# Editing a minibinder against a Rhodococcus AB hydrolase

The surface this binder covers is made of several helices, a strand and neighbouring loops, with hydrophobic side chains set among polar and charged ones. It belongs to the target, an AB hydrolase-1 domain-containing protein from Rhodococcus.

Target sequence: MTPLRTRTPPEWARDNVDRLVDASAAPTTRARAETLGDLLHREGISDAVEMMSRSDLLAIVAEISCPLMVVYGQNDTITPADESIRRFGALRRPPDIQRVARSGHLLPVEAPAELAGHIRNHIQEEQQ

Starting binder, 64 residues: PKVIEIDDDGDLDLYEDDDDDEYYFVVDGVELRAYLFFDEDNDNLTLFIKDDDGKAVILPASPS

A model of the two together, with the target as the first chain:
């Protein structure tokens, strides 16, 4: 059995913040990225964690039948948007794909207002 | 309880549920279940948000 949740600082995020956030990110944004890393757990048993640990996002997206939006940072080097957009575009029912300018991997801390706007629009959108 | 103020306007803040492995965002007063996962093997941080009405948002992990 893997260890249960601990609240240790996630050393990966603190050591890797330059890969996670855009080079243009302000110092306060970088500090928030490190704080977010402290909140995260590597091990969990939630349904979403289990789904992501099965870890072929293309297959996951292909099985989702509800309205789906996928949001990328334009400068994300961990999950580069252009390759993912090309692969999702080949699906029978491609998701709605949004890009966020001047942003890397950690959109909630890098572009919170833009991300909230996309989420709000998606959730409030009537099925058509 | 609120654990991080993500923006100054409160458009998007992160809260931790009393169960320490569950989080949610608040957008316009609506609570949205959020699932956060580090995948050290693939250098991914993934956020999955699903509402009860069957709409989903994914912040990306690697597609392979």
């Amino acid at each position: 059995m893997t260890p249960l949740r601990t609240r240790t600082p996630p050393e990966w995020a603190r050591d890797n913040v330059d890969r996670l956030v855009d080079a243009s990110a302000a110092p306060t944004t970088r500090a928030r990225a490190e704080t977010l890393g402290d909140l995260l757990h590597r091990e969990g048993i939630s349904d979403a964690v289990e789904m992501m640990s099965r870890s072929d996002l293309l297959a996951i997206v292909a099985e989702i039948s509800c309205p789906l939006m996928v949001v990328y940072g334009q400068n994300d080097t961990i999950t580069p948007a252009d390759e993912s957009i090309r692969r999702f575009g080949a699906l029978r029912r491609p998701p709605d794909i949004q890009r966020v300018a001047r942003s890397g991997h950690l959109l909630p801390v890098e572009a919170p207002a833009e991300l909230a706007g996309h989420i709000r629009n998606h959730i409030q959108e009537e099925q058509q | 309880p609120k654990v991080i103020e993500i923006d100054d306007d409160g458009d998007l803040d992160l809260y931790e549920d009393d169960d320490d492995d569950e989080y949610y965002f608040v957008v316009d007063g609506v609570e949205l279940r959020a699932y956060l996962f580090f995948d050290e093997d693939n250098d991914n941080l993934t956020l999955f948000i699903k509402d009860d009405d069957g709409k989903a948002v994914i912040l990306p992990a690697s597609p392979s």

All structures and binding effects here are computed, and none is measured. Each trial edits the reference, meaning the best design so far. The first reference is the starting binder, which cannot be placed on the target with confidence.

## 1. S64->N

Binder S64 ends the chain in a loop and has no reliable contacts. How does the S64->N variant stack up against the reference on predicted binding?

Roughly level, so the reference stays. N64 only grazes target D56 and R87, probably too lightly to matter.

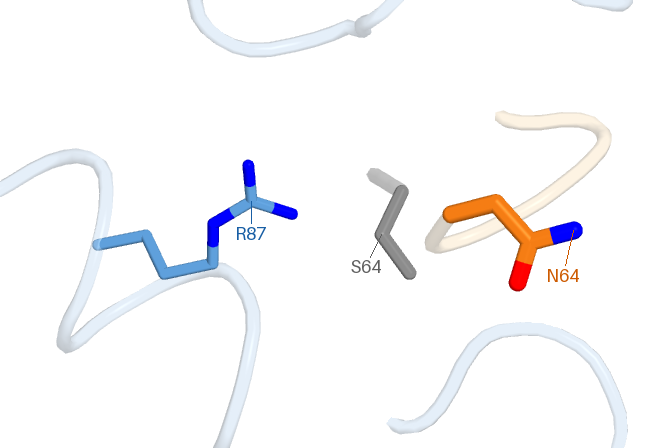
S64->N beside target R87, with the old side chain gray, the new one orange and target residues blue. Here and below, any dashes link polar atoms that lie close in one sampled model; some don't hold up in repeat predictions, and the text doesn't count them.

## 2. D21->M

Binder D21 is an acidic loop residue with no established partner. Is predicted binding up, down or flat after D21->M?

Down, and D21 stays. The variant also lacks a dependable pose, so contacts cannot explain the loss.

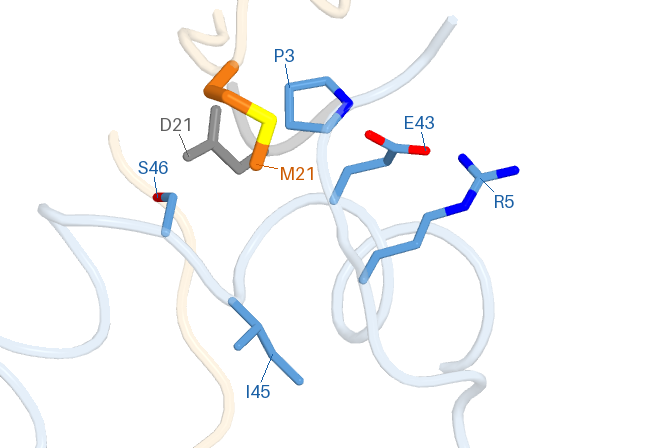
D21->M with target P3, R5, E43, I45 and S46.

## 3. N42->G

Binder N42 lies in another loop, its contacts unknown. What happens to predicted binding with N42->G?

It is roughly unchanged, and the edit is dropped. G42 makes no consistent contact with the target, which suggests this side chain matters little.

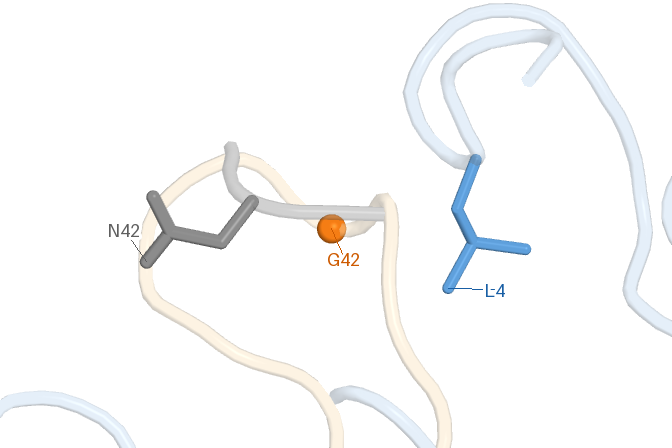
N42->G near target L4, with the old binder laid onto the new pose.

## 4. V57->N

Binder V57, in strand 6, has no contacts that can be trusted. How does the polar V57->N variant compare with the reference on predicted binding?

About level, so valine remains. The binder's placement is still uncertain, which leaves the preferences of this position unclear.

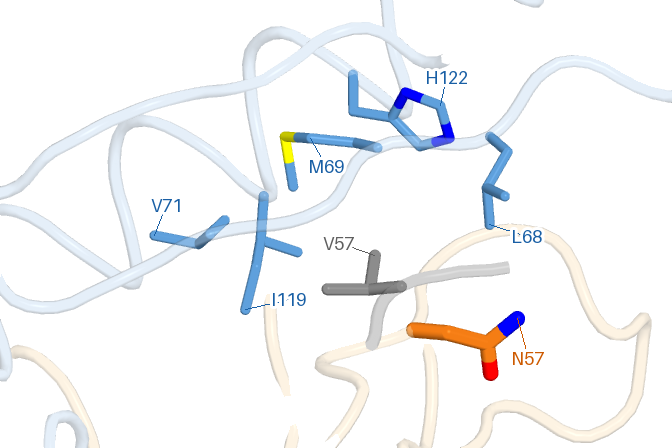
V57->N with target L68, M69, V71, I119 and H122.

## 5. D8->L

Binder D8 sits in a loop, without a defined partner. Does D8->L send predicted binding up, send it down or leave it flat?

Down, and the edit is discarded. Trading the charge for a hydrophobic side chain yields no settled pose from which to read a cause.

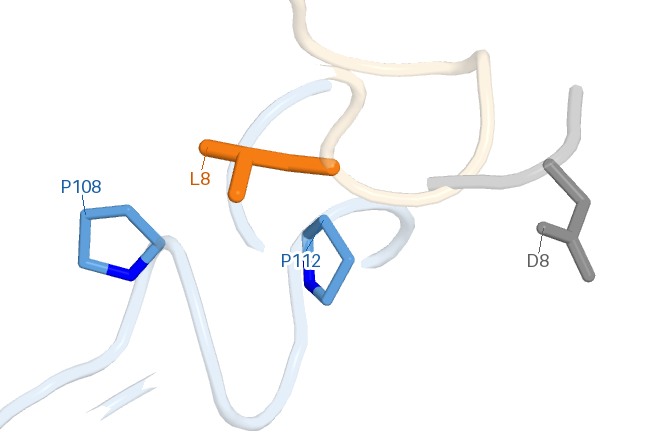
D8->L near target P108 and P112, with the old binder overlaid on the new pose.

## 6. E5->A

Binder E5 belongs to strand 1, and its contacts are undetermined. What becomes of predicted binding if E5->A trims it to a methyl group?

Very little changes, and the reference stands. The pose remains unresolved without this acid.

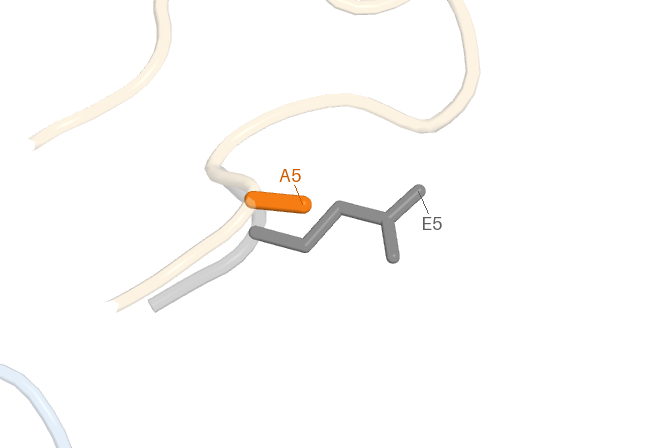
E5->A, with no target residue close enough to draw.

## 7. F25->H

Binder F25 is an aromatic residue in strand 3, with no assignable contacts. Where does F25->H stand against the reference on predicted binding?

Behind it, so F25 is retained. The more polar histidine may weaken hydrophobic packing, though there is no reliable pose to confirm this.

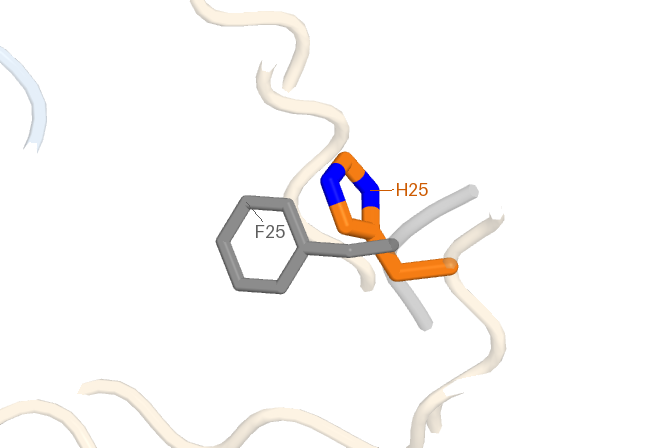
F25->H, with the old binder laid onto the new pose and no target residue near enough to show.

## 8. D11->N

Binder D11, in strand 2, has no known partner, and D11->N swaps its carboxylate for a similarly sized amide. Is predicted binding up, down or flat?

Up by a large margin, and this variant becomes the reference. The binder now has a defined pose, yet N11 makes no steady target contact, so its own contacts do not explain the gain. Removing a charge here may help the very acidic binder settle strand 2 against the target. Position seems to matter, since removing the acids at binder positions 5, 8 and 21 brings no benefit.

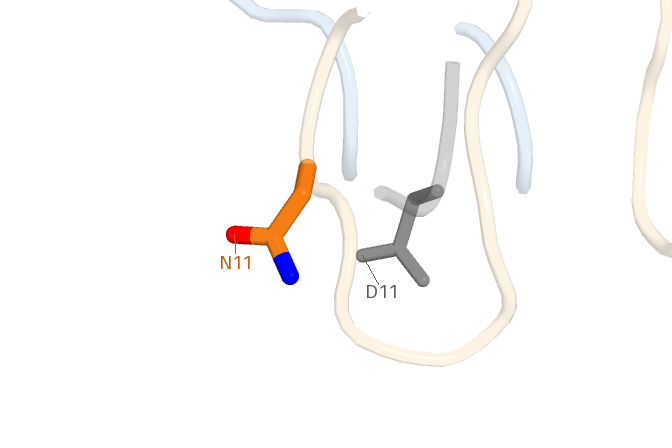
D11->N, with the old binder overlaid on the new pose and no target residue within drawing range.

## 9. L12->P

Binder L12, in strand 2, rests against target R32, P108, V109 and P112, and its backbone hydrogen-bonds to R32. What happens to predicted binding with L12->P?

It gets much weaker, and L12 stays. The pose becomes uncertain again. Proline lacks a backbone NH and fits poorly in strands, so it probably distorts this segment while also removing leucine's packing.

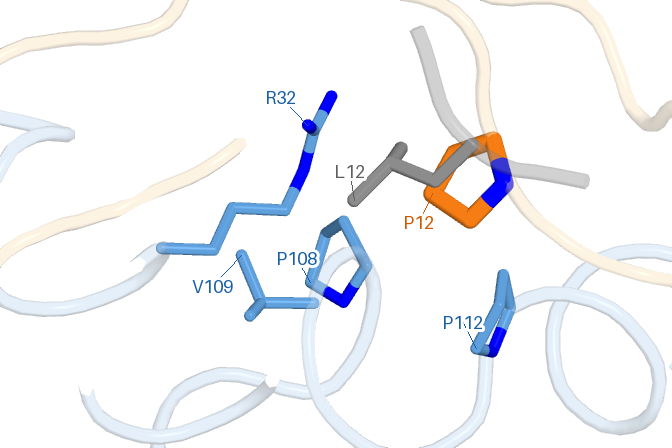
L12->P with target R32, P108, V109 and P112.

## 10. F37->V

Binder F37, in strand 4, lies against target V49, M52 and S53. How does F37->V stack up against the reference on predicted binding?

Far behind it, so the edit is dropped. The variant has no dependable placement. Valine suits strands but is probably too short to reach the surface that the ring covers.

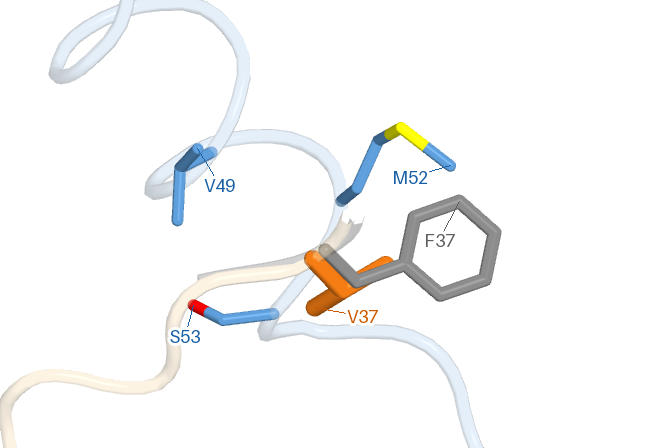
F37->V with target V49, M52 and S53.

## 11. L59->N

Binder L59, in strand 6, contacts target V71 and L115. Up, down or flat: where does predicted binding go after L59->N?

Sharply down, and the reference holds. No clear pose survives. Asparagine is close to leucine in size, so the likely problem is burying an amide against side chains that cannot hydrogen-bond to it.

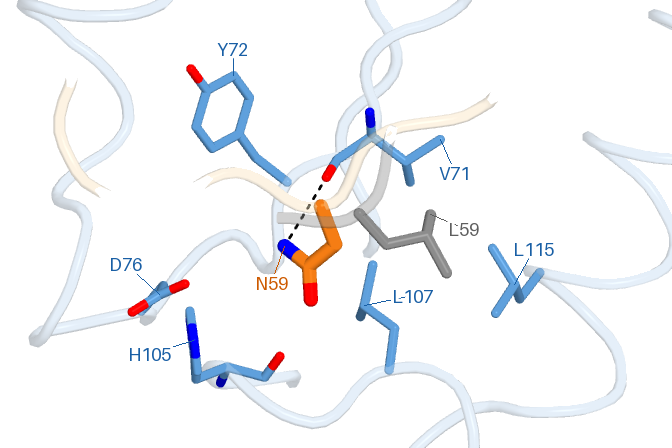
L59->N with target V71, Y72, D76, H105, L107 and L115.

## 12. S62->D

Binder S62, further along strand 6, touches target T79. What does S62->D do to predicted binding?

Almost nothing, so serine remains. D62 still touches target T79. Elsewhere, binder Y23 gains packing with target L40 and binder E40 forms a salt bridge with target R7, while binder K55 loses its hydrogen bond to the backbone of target H122. These changes may offset one another.

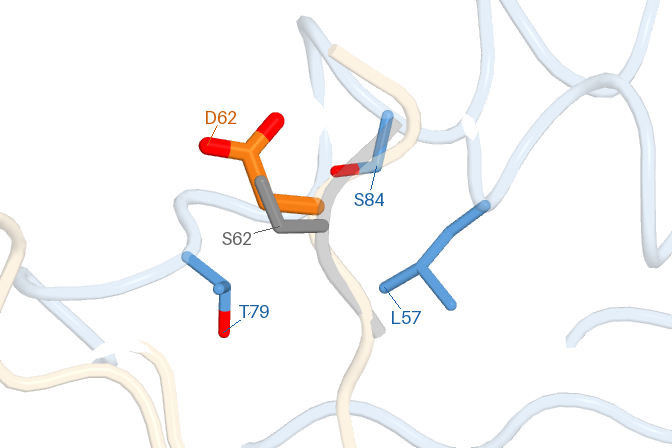
S62->D with target L57, T79 and S84.

## 13. D51->L

Binder D51, in strand 5, only brushes target I123. How does D51->L compare with the reference on predicted binding?

It falls far behind and is discarded. The binder loses its defined placement, which so light a contact does not explain. The aspartate may instead support the binder's own local structure.

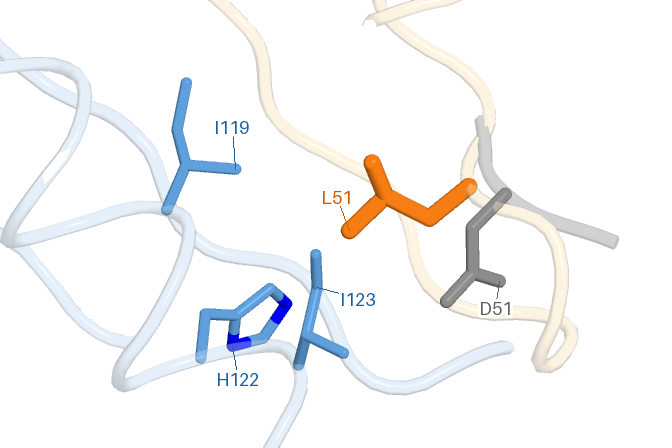
D51->L with target I119, H122 and I123.

## 14. F38->L

Binder F38, in strand 4, leans on target L4 and W12. Is predicted binding up, down or flat after F38->L?

Flat, and the reference is unchanged. L38 keeps the contact with target W12 but not L4. A smaller hydrophobic side chain appears sufficient here.

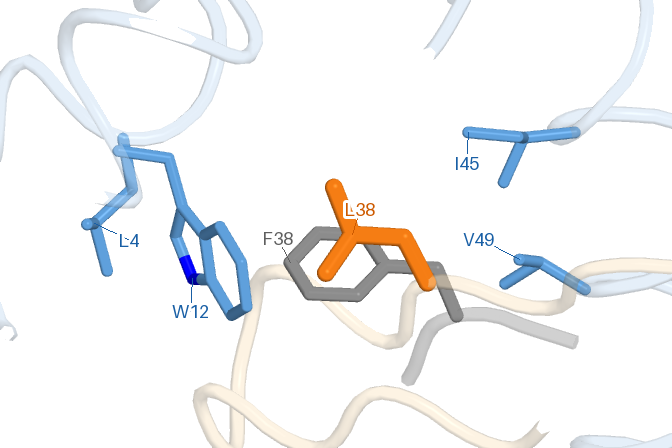
F38->L with target L4, W12, I45 and V49.

## 15. L32->I

Binder L32, also in strand 4, packs against target I123. What happens to predicted binding if L32->I substitutes its isomer?

It weakens greatly, so leucine stays. The pose is no longer trustworthy. With size and hydrophobicity nearly unchanged, shape is the likely cause: isoleucine branches closer to the backbone and may crowd its neighbours.

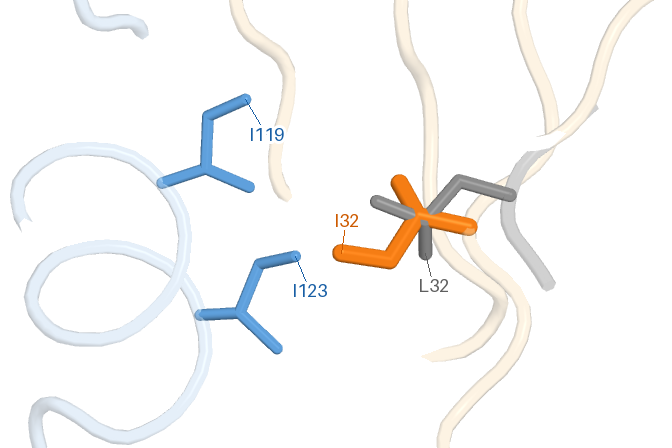
L32->I with target I119 and I123.

## 16. L14->E

Binder L14, in strand 2, nestles against T35, L36 and L39 on a target helix. Where does L14->E stand against the reference on predicted binding?

Far behind, and the edit is not kept. The variant cannot be placed reliably. Glutamate would probably have to shed water on this largely nonpolar patch without a compensating partner.

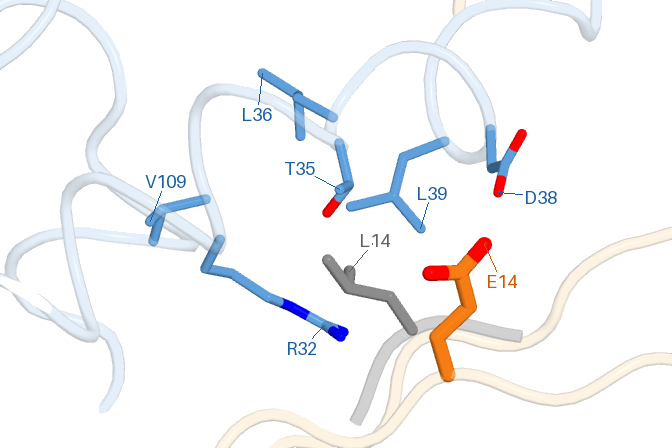
L14->E with target R32, T35, L36, D38, L39 and V109.

## 17. V27->F

Binder V27, in strand 3, meets A116 and I119 on another target helix. Does predicted binding go up, go down or stay flat with V27->F?

Steeply down, so valine is retained. No settled pose remains. The ring is probably too bulky for a spot where strand and helix lie close together.

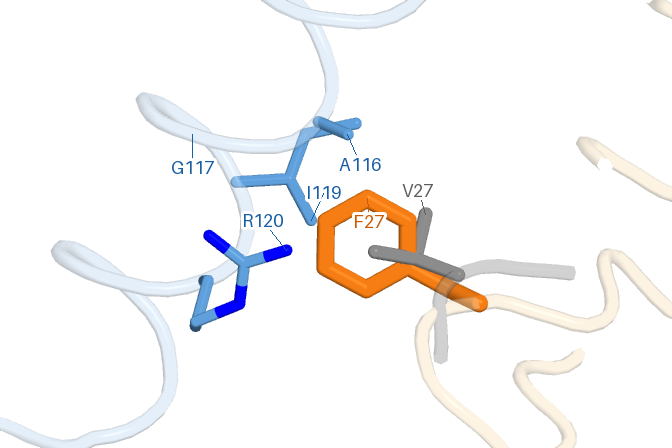
V27->F with target A116, G117, I119 and R120.

## 18. T46->F

Binder T46, in strand 5, has no consistent contact with the target. What happens to predicted binding with T46->F?

It improves greatly, and this variant becomes the reference. F46 reaches target L57 and T79, and the pose shifts. Binder Y23, L36 and F37 gain packing with target L40, G44 and I60, respectively. Binder F25 leaves target P108, binder F38 leaves target W12, and the salt bridge from binder D43 to target R19 is lost.

The ring probably fills space that threonine cannot reach, although the rearranged contacts may contribute as well.

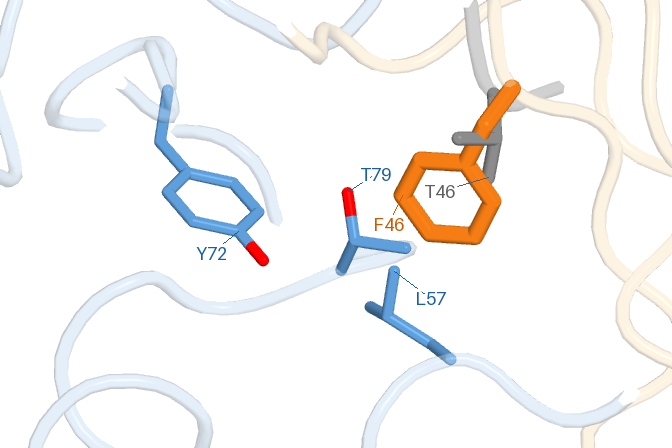
T46->F with target L57, Y72 and T79.

## What this target wants from a binder

The best design overall is D11->N + T46->F. Its predicted binding is far better than that of the starting binder, and its interface is modelled with confidence.

Final sequence: PKVIEIDDDGNLDLYEDDDDDEYYFVVDGVELRAYLFFDEDNDNLFLFIKDDDGKAVILPASPS

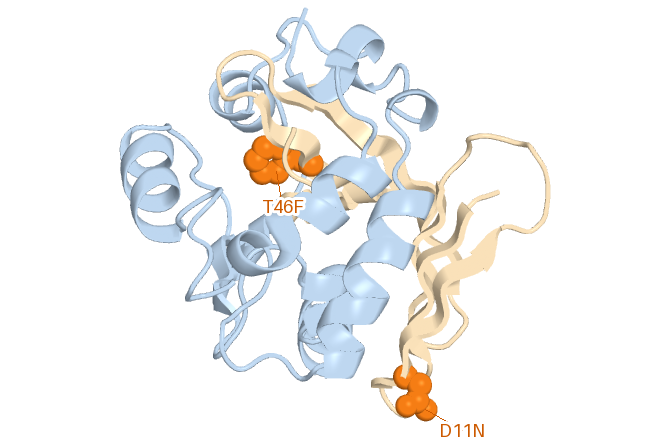
The whole final complex, with the target pale blue, the binder pale orange and the side chains from D11->N + T46->F as orange spheres.

The predictions favor a binder that pairs a strand with the target's own and surrounds it with hydrophobic packing. In the final model, binder A56 and I58 make backbone hydrogen bonds along target P67, M69 and V71.

Around that pairing, the predictions favor leucine at binder position 12 against target P108, V109 and P112, at 14 against target T35, L36 and L39, and at 59, which now meets target P108 and L115. They favor phenylalanine at binder positions 37 and 46, both against target L57, and a compact valine at 27 against target A116 and I119. They also prefer binder N11, L32 and D51, for reasons that direct contacts leave unclear.

The changes to avoid, by these predictions, are proline at binder position 12, polar or charged side chains at 14, 25 and 59, a small side chain at 37 and a bulky one at 27. Hydrophobicity alone is a poor guide: it is predicted to hurt at binder positions 8, 21 and 51, and appears to help where a side chain has both room and a surface within reach.